# An antibody Fv against the ferric uptake regulation protein

Our target is the bacterial ferric uptake regulation protein.

Its sequence: MESQNVKDTVRQIFTEYLNTNGHRKTPERYAILDTIYSIDGHFDIDTLYSLMADQENFRVSRATLYNTIILLINARLIIKHQFGNSSQYEKSYNRDTHHHQICTQCGQVIEFQNEELQHAIENTKLSRFNLTHYSLYMYGLCSKCDRANKRKKKNNNHKKEK

The starting heavy and light chains, each numbered sequentially: VH: EVQLVESGGGLVQPGGSLRLSCAASGFTVDDNAVHWVRQAPGKGLEWVASIGAFFGLTYYADSVKGRFTISADTSKNTAYLQMNSLRAEDTAVYYCARERDDTLDYWGQGTLVTVSS VL: DIQMTQSPSSLSASVGDRVTITCRASQRVFNDNLFAWYQQKPGKAPKLLIYSASSLESGVPSRFSGSRSGTDFTLTISSLQPEDFATYYCQQRDDSMVLTFGQGTKVEIK

A model of the two together, with the target as the first chain:
């Protein structure tokens, strides 16, 4: 119920955006929107293409995906994240804050919440600027990769001592 | 209100180079994909290249890959087609066109490129 | 690449005639949004007539219509007018960003 209510709302928002900006309302664009709003978390264009291609009676080209992604970003219905060298996307309706920690070795992405950090960022004075959203990316090593690196050092030190 | 004006066409020898310009008004080249489409005298339309708005990605017909380069300058609201190693079969009227909603809805008047000895 | 074969390459017709132009794709195309029809008069740039296979562009007269059956796309002019004598091109985009035009159909006065 809430998921379908969100999908109905974002369809209405997208329709208003398309009308206001003189864009055509095509079944492909709404199919892409519906698919995106069924994805939990982040996705890239190749993942979205594969999900759409599994629909036997409804095929969407890469050109249509790229063009629709542009419209959805401009309509503020998805956001683009730059996770290192990887560009990924995420639905943005009903999401207030985007804090991410990224392992530079394995590429693991974990969302986190921190109210003190959020308040500090939102209370920052910005000159002649209306803040609409932000994303935070912290880079480092996850515990698994950090422990693996420490094991490598310990084993290498034993070899040298021998 | 939407207009595209091509320029830079002319006579060039085989193996030579030429740069075409497409000056846009009524829209911005960084918000829309821009295409080059050519038409040899008495022949049909042939798509040549495009530059996309969002990623700045460029695409080329096999017949021009490695010889032509499409680019854009947002400060001048202009797209360019750099044509190198020109051949007789590149002789055509070159149109620039805006892509909106998966179609080419506005076209310029075209500029003639003649590749001849 | 998808090849687009238009037929006929030319036709002669009188004002008031019903005219049908067919464009055949070499393989099953994606959804209809990638298919369009353009009109070109001598010395002029092409003009978009039909998008998404069957939808009329703004300002295009209702005598123009488009349809699809499998890999066959059809442009119909229900009652030919003097201003409709032109060359017509179909256009499709395949899974790549590449556009492909048909060879064109010249509609001439009889």

Every structure and binding outcome here comes from computation, not measurement.

## The heavy CDR3 loop

We begin with heavy p.Glu99His, where the glutamate hydrogen-bonds to Asn67 on a target helix. Bottom line on this substitution: far poorer predicted binding. The mutant has no reliable pose, so the starting design remains our reference. Histidine probably cannot reproduce the reach and geometry of the carboxylate.

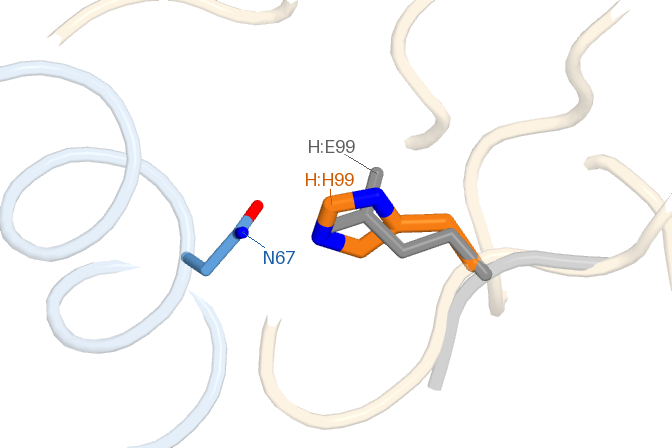
Heavy p.Glu99His laid onto the reference pose near target Asn67, with the old side chain gray, the new one orange and target residues blue. These views use one predicted model apiece and draw its polar contacts as dashes; a bond that most other predictions lack is treated as absent in the text.

Next door is heavy p.Arg100Glu. The arginine hydrogen-bonds to the backbone of target Asn21, and both bonds to and rests against target His23. Applied to this binder, the substitution is predicted to be highly detrimental, and we drop it. No convincing complex emerges. Perhaps glutamate fails because it removes the arginine's hydrogen-bond donors and adds negative charge to an already acidic loop.

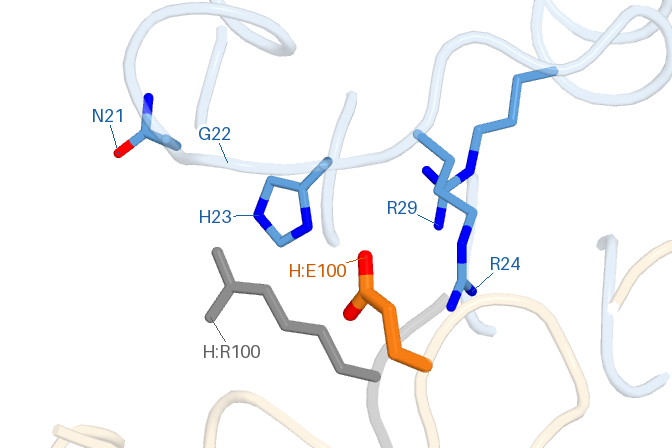
Heavy p.Arg100Glu with target Asn21, Gly22, His23, Arg24 and Arg29.

Now consider heavy p.Phe55Tyr/p.Arg100Glu, which pairs that substitution with one in CDR2, where Phe55 lies against target Ile45 and Tyr66. What happens to predicted binding is that it falls steeply, and the reference stands. Again the placement is uncertain. Since Glu100 does this alone, we learn little about the tyrosine.

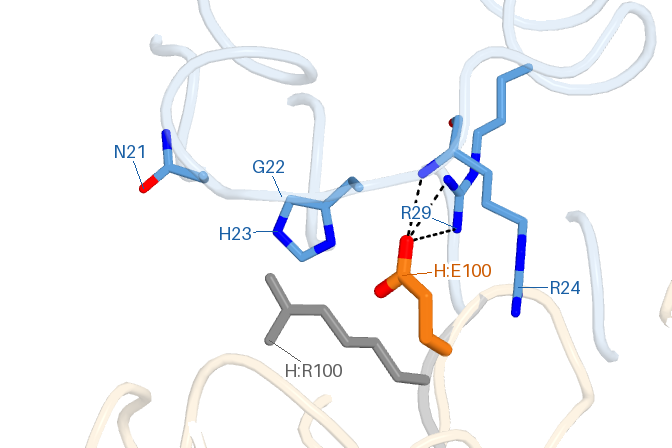
The heavy p.Arg100Glu site of the double mutant, with target Asn21, His23, Arg24 and Arg29.

## The helix from target Ala63 to Ile70

In light p.Met97Pro, we replace a CDR3 methionine that touches target Ala63. This mutant is expected to bind much less tightly than the reference and is set aside. There is no trustworthy pose to inspect, but proline may both withdraw a flexible nonpolar contact and distort the loop.

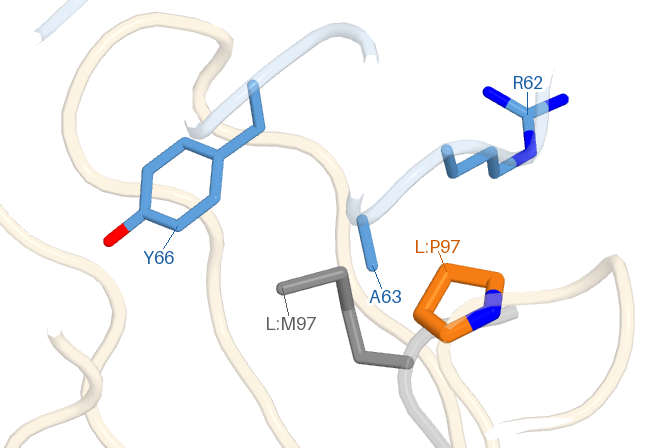
Light p.Met97Pro with target Arg62, Ala63 and Tyr66.

Take heavy p.Phe55Trp/light p.Asn31Lys. Heavy Phe55, remember, meets target Ile45 and Tyr66, while light Asn31, in CDR1, hydrogen-bonds to the backbone of target Arg59. Bottom line on the pair: improved predicted binding, and this mutant becomes the reference.

The tryptophan keeps the old contacts, extends to target Ile69, Ile70 and Tyr89, and hydrogen-bonds to the backbone of target Tyr66. The lysine keeps the backbone bond and forms a salt bridge with target Glu28. Elsewhere, heavy Asp31 now touches target Ile70. A larger ring plausibly fills this hydrophobic patch better, and a positive charge suits a nearby glutamate, but we cannot divide the credit between them.

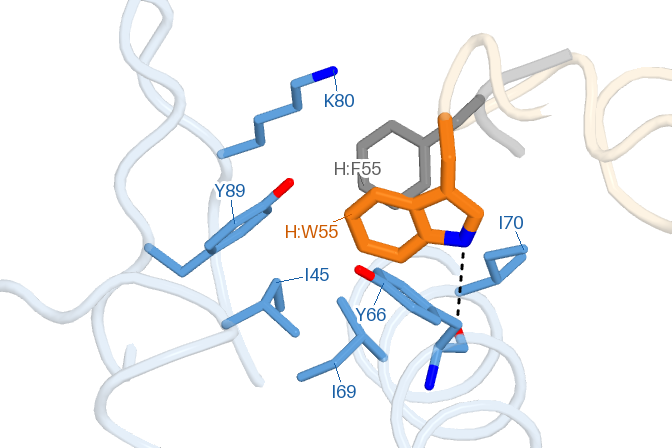
Heavy p.Phe55Trp with target Ile45, Tyr66, Ile69, Ile70, Lys80 and Tyr89.

## Around target His23

With heavy p.Arg100Gln, a neutral amide replaces the arginine that engages target Asn21 and His23. The substitution is predicted to be detrimental to binding, so we keep arginine. Glutamine holds on to His23 but bonds to the backbone of target Gly22 instead of Asn21. Heavy Asp101 gains a salt bridge to target Arg24 while losing its packing against His23. Taken with the glutamate result, this suggests that the position prefers arginine's length and positive charge.

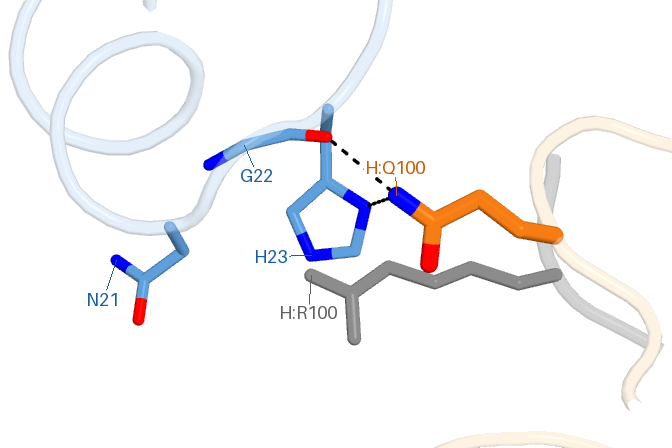
Heavy p.Arg100Gln with target Asn21, Gly22 and His23.

## Target Tyr49, Arg62 and Tyr66

Our next substitution is light p.Asp95Ser, in CDR3. The aspartate lies against target Tyr49 and hydrogen-bonds both to it and to the backbone of target Arg62. What happens to modelled binding is that it drops sharply, so aspartate stays. The mutant cannot be placed with confidence. Serine is probably too short, and too weak an acceptor, to bridge those partners.

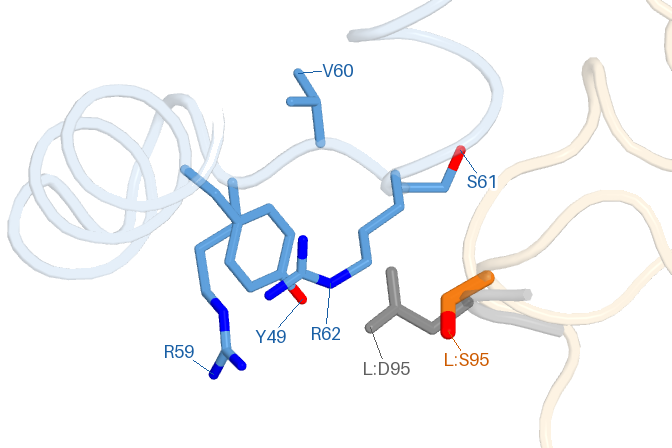
Light p.Asp95Ser with target Tyr49, Arg59, Val60, Ser61 and Arg62.

Heavy p.Gly52Leu changes a CDR2 position that makes no lasting contact with the target. This mutant is predicted to bind more tightly than the reference, and takes its place. Leucine settles against target Tyr66, which heavy Trp55 and Leu57 also touch. Light Asn33 loses its hydrogen bond to target Thr64, but filling space beside an aromatic ring apparently outweighs that.

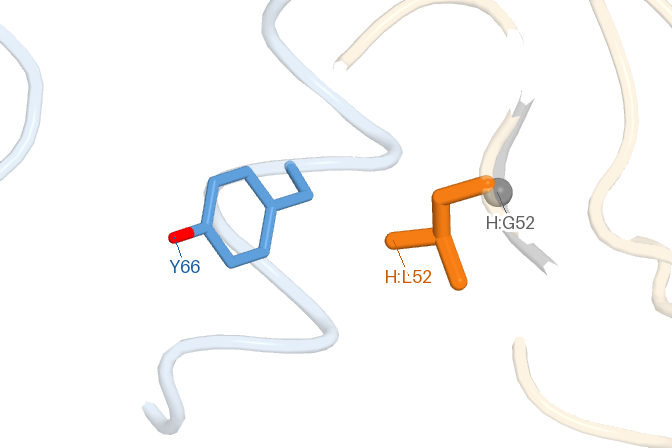
Heavy p.Gly52Leu with target Tyr66.

## Along the target helix, from Ser61 to Ile73

Heavy p.Asp102Arg alters another CDR3 residue that hydrogen-bonds to target Asn67. Bottom line: much poorer predicted binding, and we discard the mutant. No dependable pose is found. A long, positive side chain is probably a bad fit where a short acid meets the helix.

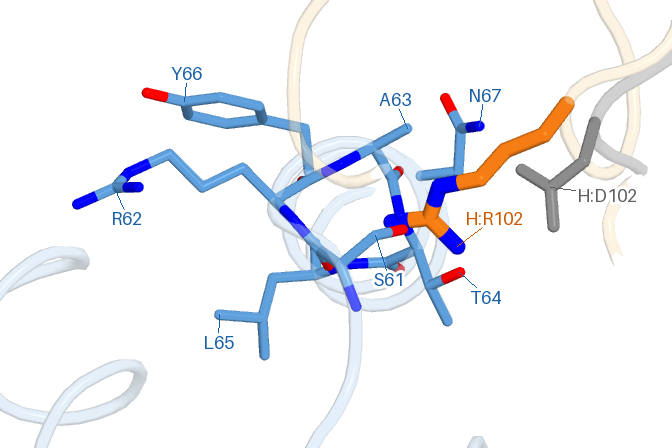
Heavy p.Asp102Arg laid onto the reference pose, with target Ser61 through Asn67.

Now heavy p.Phe54Met/light p.Asp95Lys. The CDR2 phenylalanine covers target Ile70 and Ile73, and the aspartate links target Tyr49 to the Arg62 backbone. Together, these substitutions are predicted to be severely detrimental, and neither is kept. The complex is again poorly defined. Given the serine result, losing the aspartate could be enough to explain this, so methionine's own effect remains unknown.

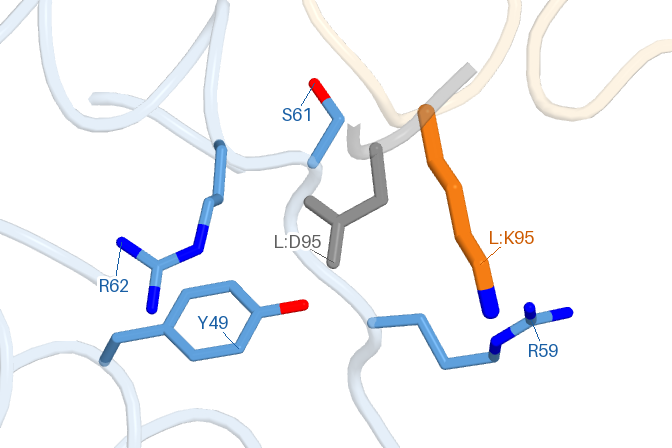
Light p.Asp95Lys with target Tyr49, Arg59, Ser61 and Arg62.

In heavy p.Asp102Thr/light p.Asp32Phe, the heavy aspartate is that same partner of target Asn67, while the light one, in CDR1, has no steady partner on the target. Predicted binding goes down, leaving the reference unchanged. Threonine touches target Ala63 but gives up the Asn67 bond, and phenylalanine finds nothing to hold. Heavy Trp55 also loses its bond to the target Tyr66 backbone. The lost hydrogen bonds are a likely cause, though neither substitution is tested alone.

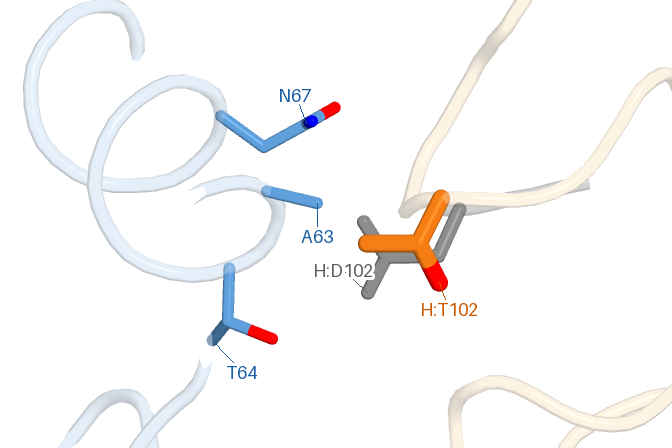
Heavy p.Asp102Thr with target Ala63, Thr64 and Asn67.

Light p.Leu34Arg replaces a CDR1 leucine that only grazes target Ser61 and Thr64. The mutant is expected to bind less tightly than the reference, so we pass over it. Arginine does hydrogen-bond to Ser61. However, light Arg93 loses target Ala63, light Asp95 stops packing against target Tyr49, and heavy Leu52 shifts from target Tyr66 to Ile70. This side chain may be too large to fit without disturbing its neighbors.

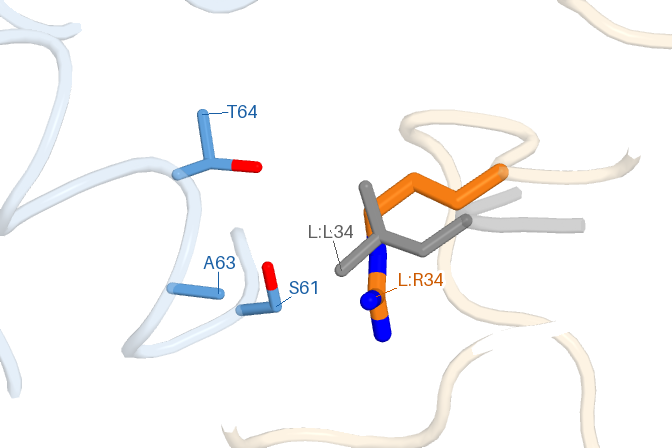
Light p.Leu34Arg with target Ser61, Ala63 and Thr64.

With heavy p.Glu99Thr, we revisit the glutamate that bonds to target Asn67. Bottom line: far poorer computed binding, and glutamate is retained. Threonine hardly reaches Asn67, and light Asp95 loses its packing on target Tyr49. As with histidine, the likely problem is that no acceptor sits where the carboxylate did.

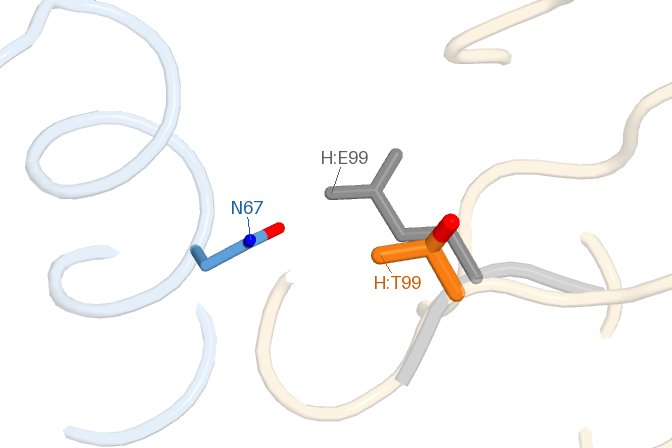
Heavy p.Glu99Thr with target Asn67.

## Light CDR1 and its heavy-chain partners

Consider heavy p.Phe54Arg/light p.Asp32Gln. The phenylalanine spans target Ile70 and Ile73, and the aspartate makes no consistent target contact. The combination is predicted to be strongly detrimental, and we leave it behind.

Glutamine actually gains contacts: it touches target Glu28 and Thr64, and hydrogen-bonds to Thr64 and the target Ser61 backbone. Arginine, though, keeps only Ile70, and heavy Leu52 slips off target Tyr66. Putting a charge on a hydrophobic patch may cost more than the new bonds return, but the pairing prevents a firm assignment.

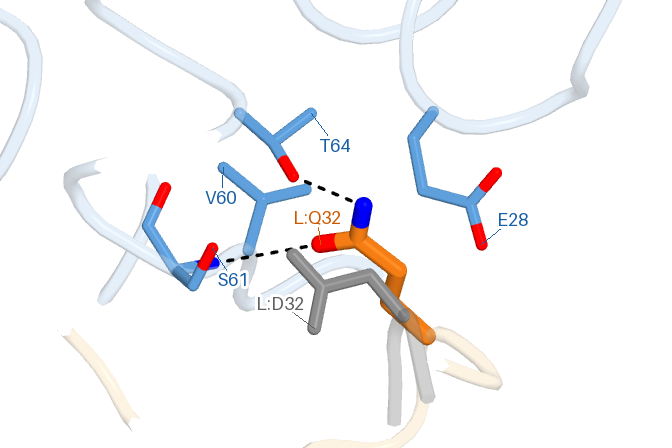
Light p.Asp32Gln with target Glu28, Val60, Ser61 and Thr64.

In heavy p.Asp102Gly/light p.Phe30Val, the aspartate is bonded to target Asn67, and the phenylalanine lies along the target loop of Arg59, Val60 and Ser61. What happens to predicted binding is that it plunges, and the reference holds. No credible pose results. Glycine removes a hydrogen-bonding side chain and valine offers less surface, so either or both could be responsible.

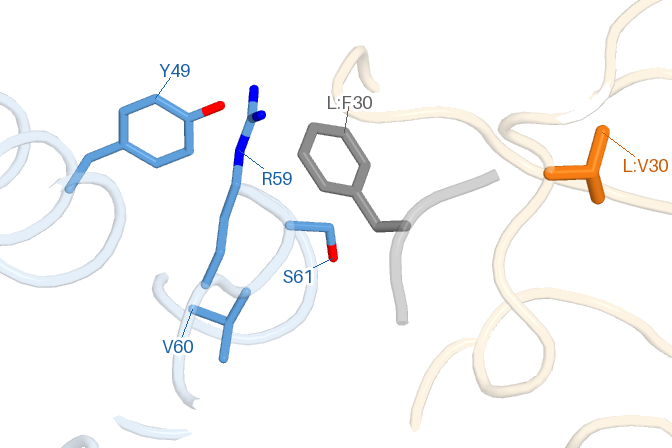
Light p.Phe30Val with target Tyr49, Arg59, Val60 and Ser61.

Light p.Leu34Gln takes us back to the leucine that brushes target Ser61 and Thr64. This mutant is predicted to bind more tightly than the reference, and we adopt it. Glutamine hydrogen-bonds to both residues and nestles against Ser61. Light Asn33 regains its bond to Thr64, heavy Asp102 packs against that threonine, and heavy Asp101 forms a salt bridge with target Arg24. A neutral amide seems to suit these hydroxyl groups better than leucine, without the bulk and charge of arginine.

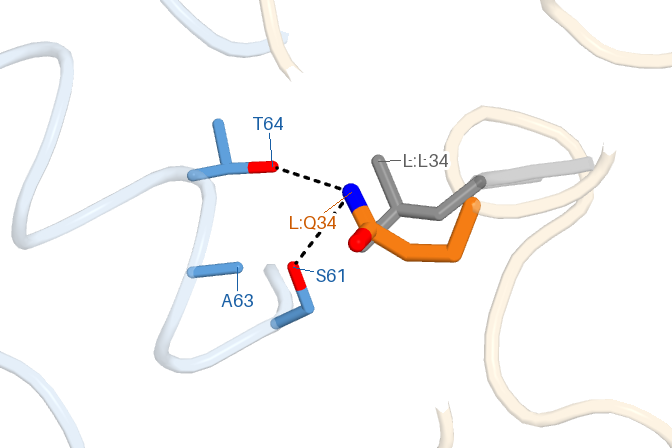
Light p.Leu34Gln with target Ser61, Ala63 and Thr64.

## The whole interface

That mutant is our best design overall, carrying heavy p.Gly52Leu/p.Phe55Trp and light p.Asn31Lys/p.Leu34Gln. Its modelled interface is confident, and its predicted binding is far better than at the start.

Its sequence: VH: EVQLVESGGGLVQPGGSLRLSCAASGFTVDDNAVHWVRQAPGKGLEWVASILAFWGLTYYADSVKGRFTISADTSKNTAYLQMNSLRAEDTAVYYCARERDDTLDYWGQGTLVTVSS VL: DIQMTQSPSSLSASVGDRVTITCRASQRVFKDNQFAWYQQKPGKAPKLLIYSASSLESGVPSRFSGSRSGTDFTLTISSLQPEDFATYYCQQRDDSMVLTFGQGTKVEIK

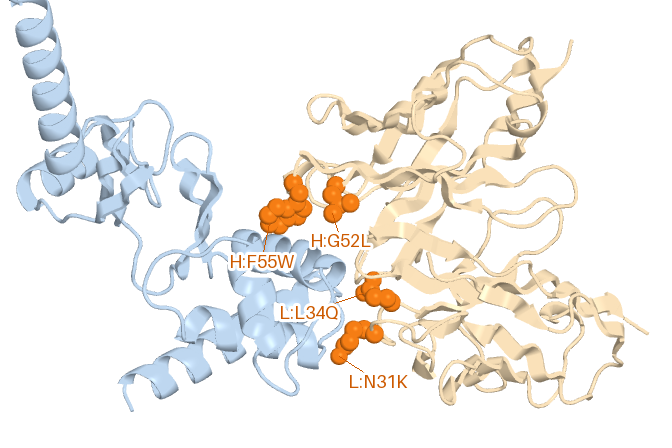
The final complex, with the target pale blue, the binder pale orange and side chains that differ from the start as orange spheres.

So what does this target want? Over its hydrophobic patch of Ile45, Tyr66, Ile69, Ile70, Ile73 and Tyr89, the predictions favor large nonpolar side chains: leucine at heavy 52, with phenylalanine at 54 and tryptophan at 55, although those two are only ever changed alongside other positions. Light Phe30 and Met97 supply further packing along the target stretch from Arg59 to Tyr66.

At the polar sites, the predictions favor well-matched hydrogen-bond partners. Keep the acids at heavy 99 and 102 for target Asn67, and at light 95 for target Tyr49 and the Arg62 backbone. Keep heavy Arg100 for target Asn21 and His23, beside the untested Asp101, which pairs with target Arg24 and Arg29. Offer target Ser61 and Thr64 a glutamine at light 34. Lysine at light 31 is a less certain preference, since its salt bridge to target Glu28 is absent from the final model.

The predictions argue against shortening these polar anchors or reversing their charge, against proline at light 97 and arginine at light 34, and probably against a charge at heavy 54. A new hydrogen bond seems to help only when the surrounding interface stays largely in place.